Client: How does a small helical binder cover a site that mixes greasy side chains with charged ones and exposed backbone, when polar groups are costly to bury without partners?

The target is an ATPase from unclassified Autographiviridae: MKPTLYIIRGLPGSGKSTLAAHIVSGYAERDLNAITVEAEQFFVSSNGHKETYSFDRRFLGAAHDECYGRTMRYLRSGYSVVVANTFSTQREVDRYLTGLERTGMNKTVDVQIIKCVGKFRSPHRVPSRAIEKMKDRWQDVPNEVTFNGDLA

The starting minibinder has 68 residues: MRIETAELSLEQFARILRRFAEAGDEQAQRAYEIFQRSGPENQRALARIYGSIPEGHFPQEELARALA

Co-folded model of the target and the binder:
Amino acid sequence: MKPTLYIIRGLPGSGKSTLAAHIVSGYAERDLNAITVEAEQFFVSSNGHKETYSFDRRFLGAAHDECYGRTMRYLRSGYSVVVANTFSTQREVDRYLTGLERTGMNKTVDVQIIKCVGKFRSPHRVPSRAIEKMKDRWQDVPNEVTFNGDLA
Amino acid sequence: MRIETAELSLEQFARILRRFAEAGDEQAQRAYEIFQRSGPENQRALARIYGSIPEGHFPQEELARALA
Repeated sequence: MKPTLYIIRGLPGSGKSTLAAHIVSGYAERDLNAITVEAEQFFVSSNGHKETYSFDRRFLGAAHDECYGRTMRYLRSGYSVVVANTFSTQREVDRYLTGLERTGMNKTVDVQIIKCVGKFRSPHRVPSRAIEKMKDRWQDVPNEVTFNGDLA
Repeated sequence: MRIETAELSLEQFARILRRFAEAGDEQAQRAYEIFQRSGPENQRALARIYGSIPEGHFPQEELARALA
């Protein structure tokens, strides 16, 4: 069974997290390995009882590098991976596609690119100005499908 | 013979969702609601998502019955 890389892109509140949870739940129901990976996870801390979220713009690059690295390692281990980030530009998506090519996993890993366009509540508040910048720089990418819905 | 959800027509996929929703599958119920409110582009996205999950939510035996 080939692993699948799901690239889920969309603005904050567009339904990315609920779609990611839905996909992983489908794998879990069949005892198949799948995991959600997000750059945002870099900013989550746990003390064993509680998770806290501490966003720091200075570490955005490191967060995205860590997200990419975890994605590639899980795929090589045979997991299907749902990477859920804004992915507003083609370059951000291409990073993952190029990574598959460089490692030869483009021959063994299927890719699904999904653009979420829903308007639902975001779990972390994002300033309106940041959202407008994401909209302003948004680039559609080849082979993506557009999805509007809350599957959770 | 294995039925591939990604190769189904939208009409065939709708029949599968409807059958499983009527049988009480909550994820199928939610997906069918979205399907019914959607245009063809969103309907194809749903079909692609379900078709990408190995062995899917839908056992092959039940897929065959839904399409019969």

Consultant: It has to match both shape and chemistry. All structures and binding effects here are computed, and would take experiments to confirm.

Client: Binder Ile34, in helix 2, lies against target Phe147, Gly149 and Leu151. Is I34K a downgrade from the start?

Consultant: Yes, a predicted downgrade. The variant has no reliable pose, but placing a charge against that nonpolar patch is a plausible cause.

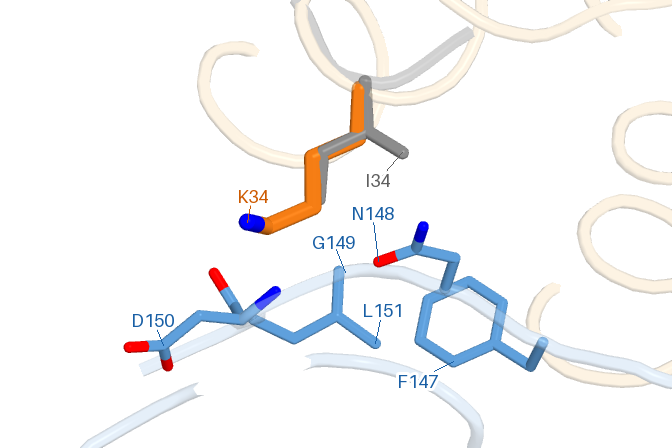
I34K near target Phe147, Gly149 and Leu151, with the old side chain gray, the new one orange and target residues blue. In every panel, a dashed line is a polar contact in that particular model; a bond that most other predictions lack is treated as absent in the text.

Client: Binder Glu41, in helix 3, grazes target Thr146. Does E41L cost us any binding?

Consultant: Yes, the predicted loss is large, and the binder's placement becomes uncertain. So faint a contact doesn't explain it.

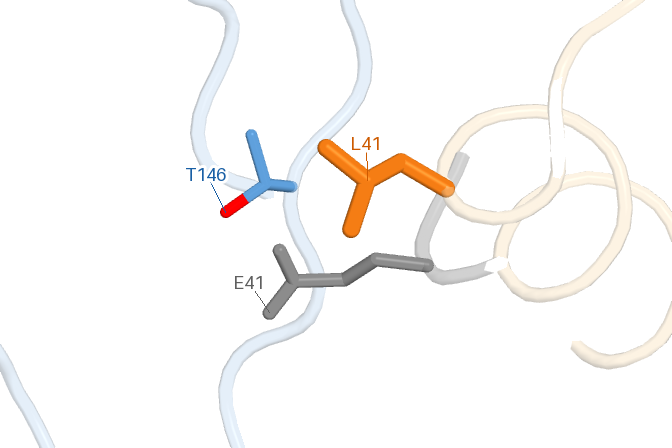
E41L beside target Thr146.

Client: Binder Tyr50, in helix 3, rests on target His22 and hydrogen-bonds to it. Is Y50R a gain, a loss or neutral?

Consultant: A predicted loss, with no dependable pose. Flexible, charged arginine probably cannot replace a ring that supplies both packing and a well-placed hydroxyl.

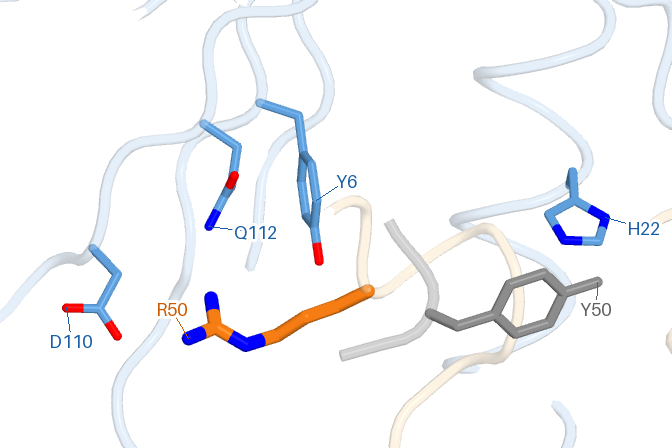
Y50R with target Tyr6, His22, Asp110 and Gln112.

Client: Binder Pro59, in a loop, brushes target Arg30. Should P59A count as a step down?

Consultant: Yes, it is expected to bind less well, and no clear pose emerges. Proline's rigidity may matter more than its light contact.

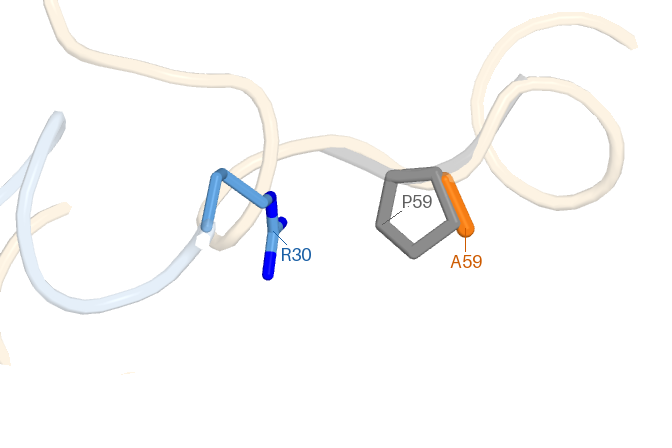
P59A beside target Arg30.

Client: Binder Ala31, in helix 2, just reaches target Leu151. Is there a cost to A31V?

Consultant: No, predicted binding holds, though the edit isn't kept. Valine skims target His22. Binder Asp25 gains a salt bridge to target Arg30, while the binder's own Arg30 leaves target Asp150 and Leu151, so the changes may cancel.

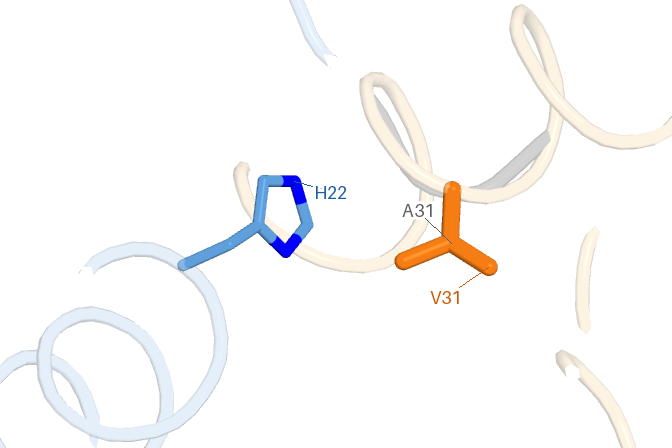
A31V beside target His22.

Client: Binder Ala45, in helix 3, sits against target Val145 and Phe147. How would you label A45V?

Consultant: A predicted gain, making this the best design so far. Valine keeps both contacts and adds target Ile114, probably filling the hydrophobic surface of these strands more fully. Helix 2 contacts also shift, with binder Arg37 replacing binder Arg30 in bonding to the backbone of target Asp150.

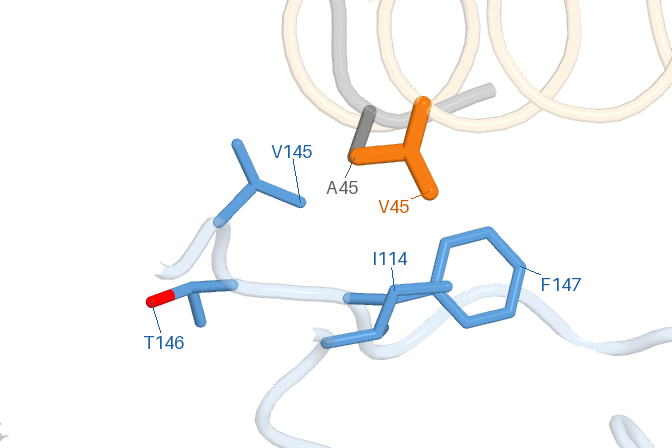
A45V with target Ile114, Val145 and Phe147.

Client: With Val45 carried forward, binder Ile34 leans on just Leu151 of the target. Is I34F a downgrade?

Consultant: Yes, a large one in the predictions. No trustworthy pose remains, and the rigid ring may simply be too bulky here.

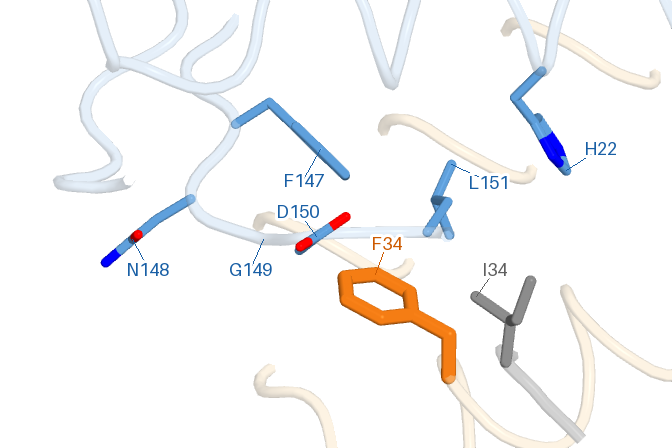
I34F with target His22, Phe147 and Leu151.

Client: Binder Arg48, in helix 3, lies along target Gln112 and bonds to it through its own backbone. Does R48Q sacrifice anything?

Consultant: No, modelled binding holds. Glutamine keeps those contacts and adds a side-chain hydrogen bond to Gln112, perhaps offset by losses such as binder Val45's contact with target Ile114. Arginine stays.

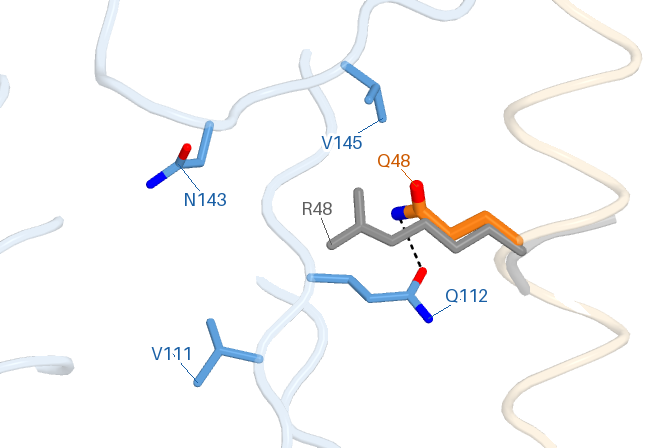
R48Q with target Val111, Gln112 and Val145.

Client: Binder Pro54, in helix 3, nestles against target Met1, Tyr27 and Leu32. Gain, loss or neutral for P54F?

Consultant: A large predicted gain, and the edit is kept. Phenylalanine lies against target Arg30 instead, binder Glu55 reaches target Met1, and binder Gln27 bonds to the backbone of target Gly26. Aromatic rings pair well with arginine, and removing proline may relax the helix; either could contribute.

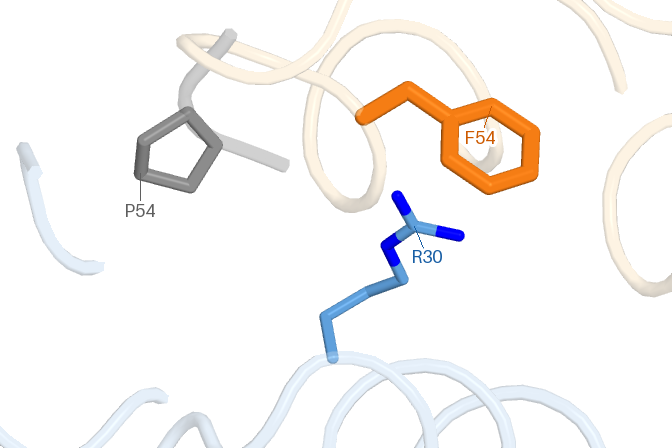
P54F beside target Arg30.

Client: In that design, binder Ala31 has no steady target contact. Is A31K a step backward?

Consultant: No, essentially a lateral move by prediction, and it isn't adopted. Lysine only grazes target His22 and Gly26. As with valine, the side chain seems too peripheral to matter much.

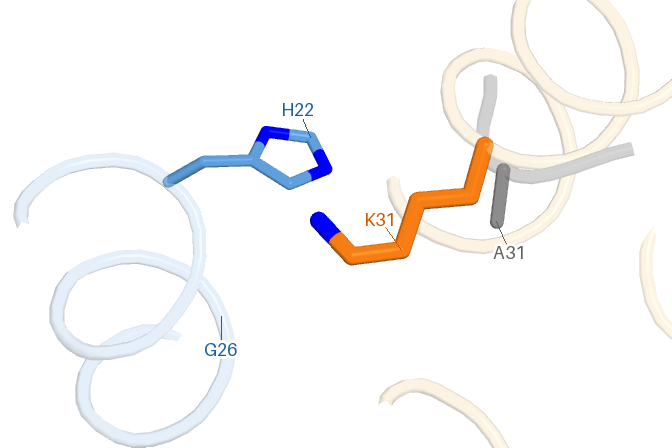
A31K with target His22 and Gly26.

Client: Binder Arg48 now bonds to the backbone of target Val111 as well as contacting Gln112. Does R48I cost us binding?

Consultant: No cost is predicted, but arginine remains. Isoleucine still rests on target Gln112 without either hydrogen bond. Together with the glutamine variant, this suggests the positive charge is dispensable.

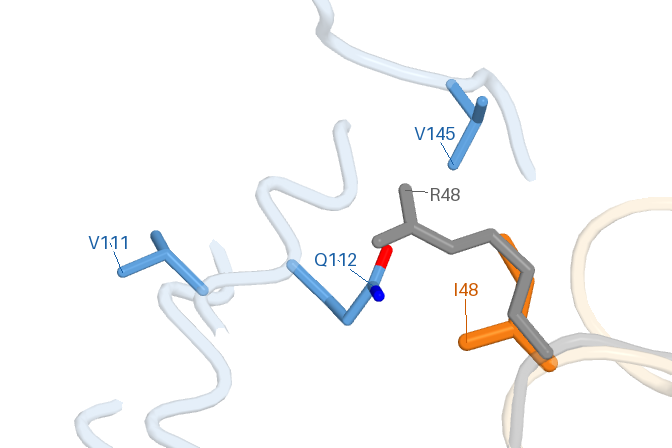
R48I with target Val111, Gln112 and Val145.

Client: Binder Arg37, in helix 2, hydrogen-bonds to the backbone of target Asp150 and Ala152. Which label fits R37Y?

Consultant: Neutral, as computed, so it is set aside. Tyrosine makes no lasting target contact. Bonds to a chain's end may be worth little because water competes for them.

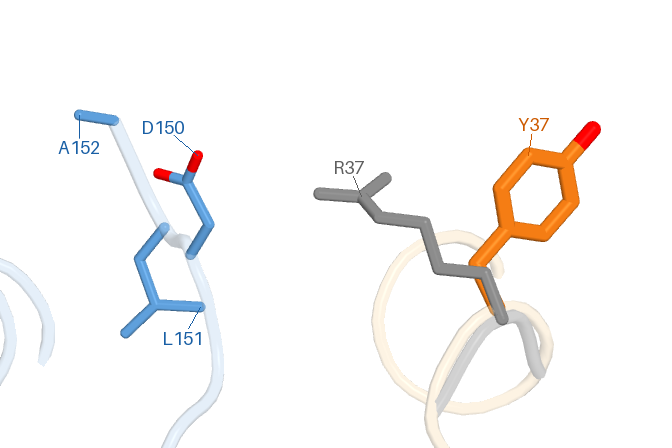
R37Y with target Asp150, Leu151 and Ala152.

Client: Binder Glu55, in helix 3, touches target Met1. Is E55K a downgrade from the best design so far?

Consultant: No, predicted binding is about level, and glutamate stays. Lysine only brushes target Lys2. Tolerating a charge reversal suggests a position largely exposed to water.

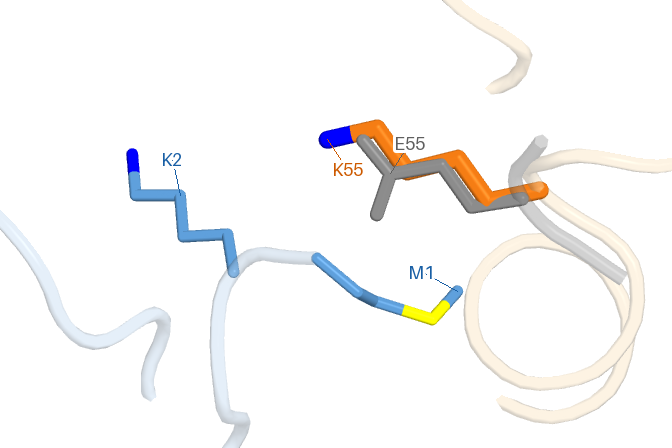
E55K with target Met1 and Lys2.

Client: Binder Ile53, in helix 3, covers target Gly26 and Tyr27. Do we give up anything with I53T?

Consultant: Yes, predicted binding drops. Threonine touches the same residues, but it is smaller and more polar, so it probably covers this face of the target helix less effectively.

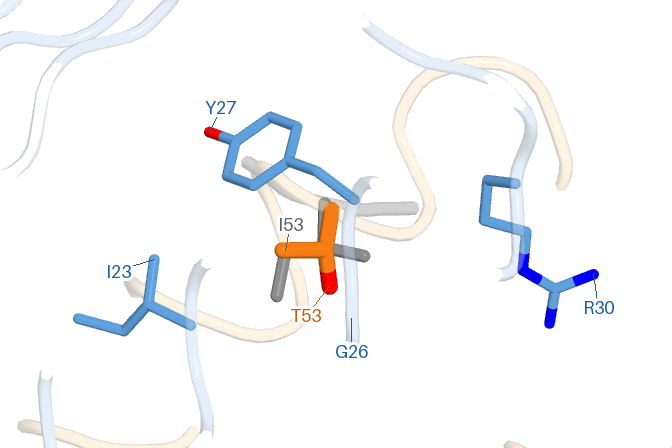
I53T with target Gly26 and Tyr27.

Client: And how would you classify I53W, replacing that same isoleucine over target Gly26 and Tyr27?

Consultant: Neutral in the predictions, so isoleucine stays. Tryptophan keeps those partners, adds target His22 and Ile23, and bonds to Ile23's backbone. However, binder Ile49 leaves target Ile114, and hydrogen bonds to target Gln112 disappear. The bulk seems to trade contact on the strands for contact on the helix.

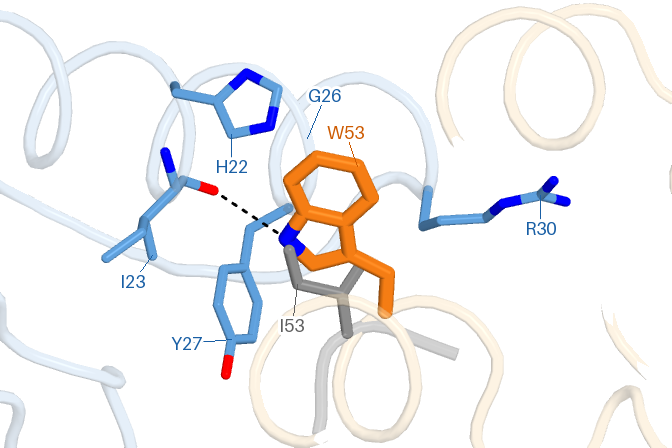
I53W with target His22, Ile23, Gly26 and Tyr27.

Client: Binder Gly56, late in helix 3, currently has no stable target contact. Should G56A be considered a downgrade?

Consultant: No, a predicted upgrade, and it is carried forward. Alanine meets target Met1, while binder Phe58 takes over from Phe54 against target Arg30. The added methyl likely provides packing and steadies the helix.

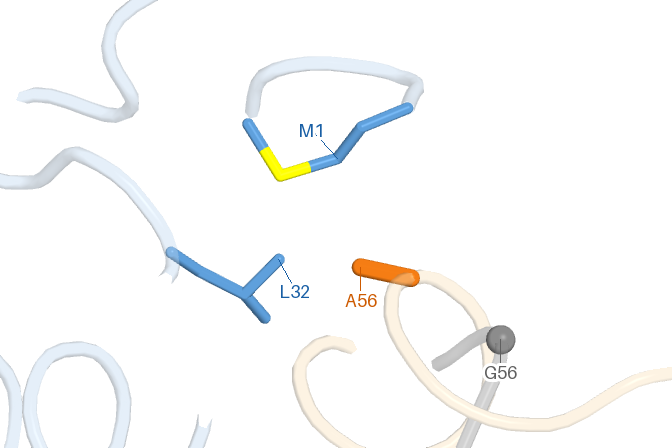
G56A with target Met1 and Leu32.

Client: Binder Ile34 still rests on target Leu151. Does I34S carry a penalty?

Consultant: No, computed binding holds, though the edit isn't retained. Serine only skims target Leu151 and Ala152. Binder Leu46 loses target Phe147, while binder Arg44 picks up target Val145. In this design, at least, a hydrophobic residue at 34 seems optional, so lysine and phenylalanine may have suffered from charge or size.

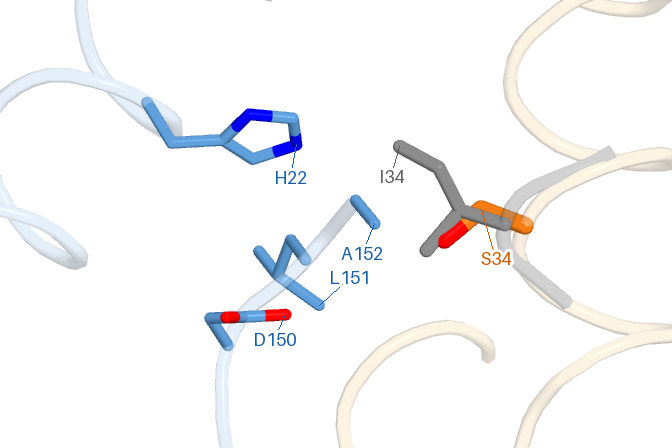
I34S with target Leu151 and Ala152.

Client: Which design comes out best overall?

Consultant: The one combining A45V, P54F and G56A, predicted to bind far better than the start and with a confidently modelled interface: MRIETAELSLEQFARILRRFAEAGDEQAQRAYEIFQRSGPENQRVLARIYGSIFEAHFPQEELARALA

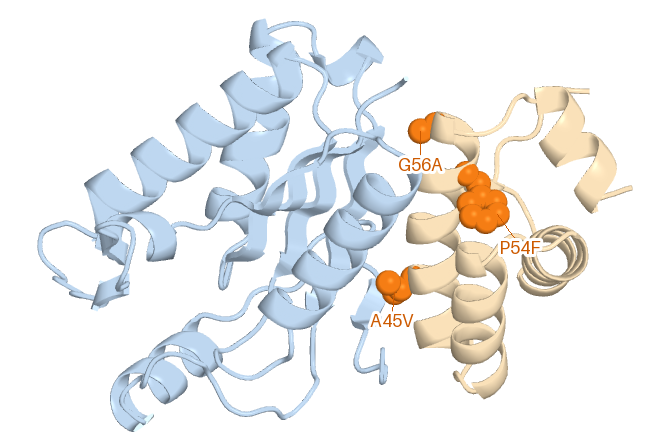
The final complex, with the target pale blue, the binder pale orange and the side chains changed by A45V, P54F and G56A as orange spheres.

Client: So what does this target want from a binder?

Consultant: The predictions favor an interface carried mainly by binder helix 3. Its aliphatic Val45, Leu46 and Ile49 together cover target Ile23, Ile114, Val145 and Phe147. Binder position 50 suits tyrosine against target His22, and 53 needs a sizeable hydrophobic side chain over target Gly26 and Tyr27. Further along the binder, alanine is preferred to glycine at 56 and phenylalanine to proline at 54. Since Phe54 ends without a steady target contact, its benefit may lie in helix shape.

Polar contacts surround that core. Binder Asn42 and Ser52 bond to target Asn148 and Gln112, respectively, and binder Asp25, Gln27 and Arg30 engage target Glu29 and Arg30, though no edit tests these directly. Binder positions 31, 37, 48 and 55 tolerate the replacements tried.

In the binder, the predictions argue against lysine or phenylalanine at 34, arginine at 50 and threonine at 53. They also favor keeping Glu41 and Pro59, however little those residues touch the target.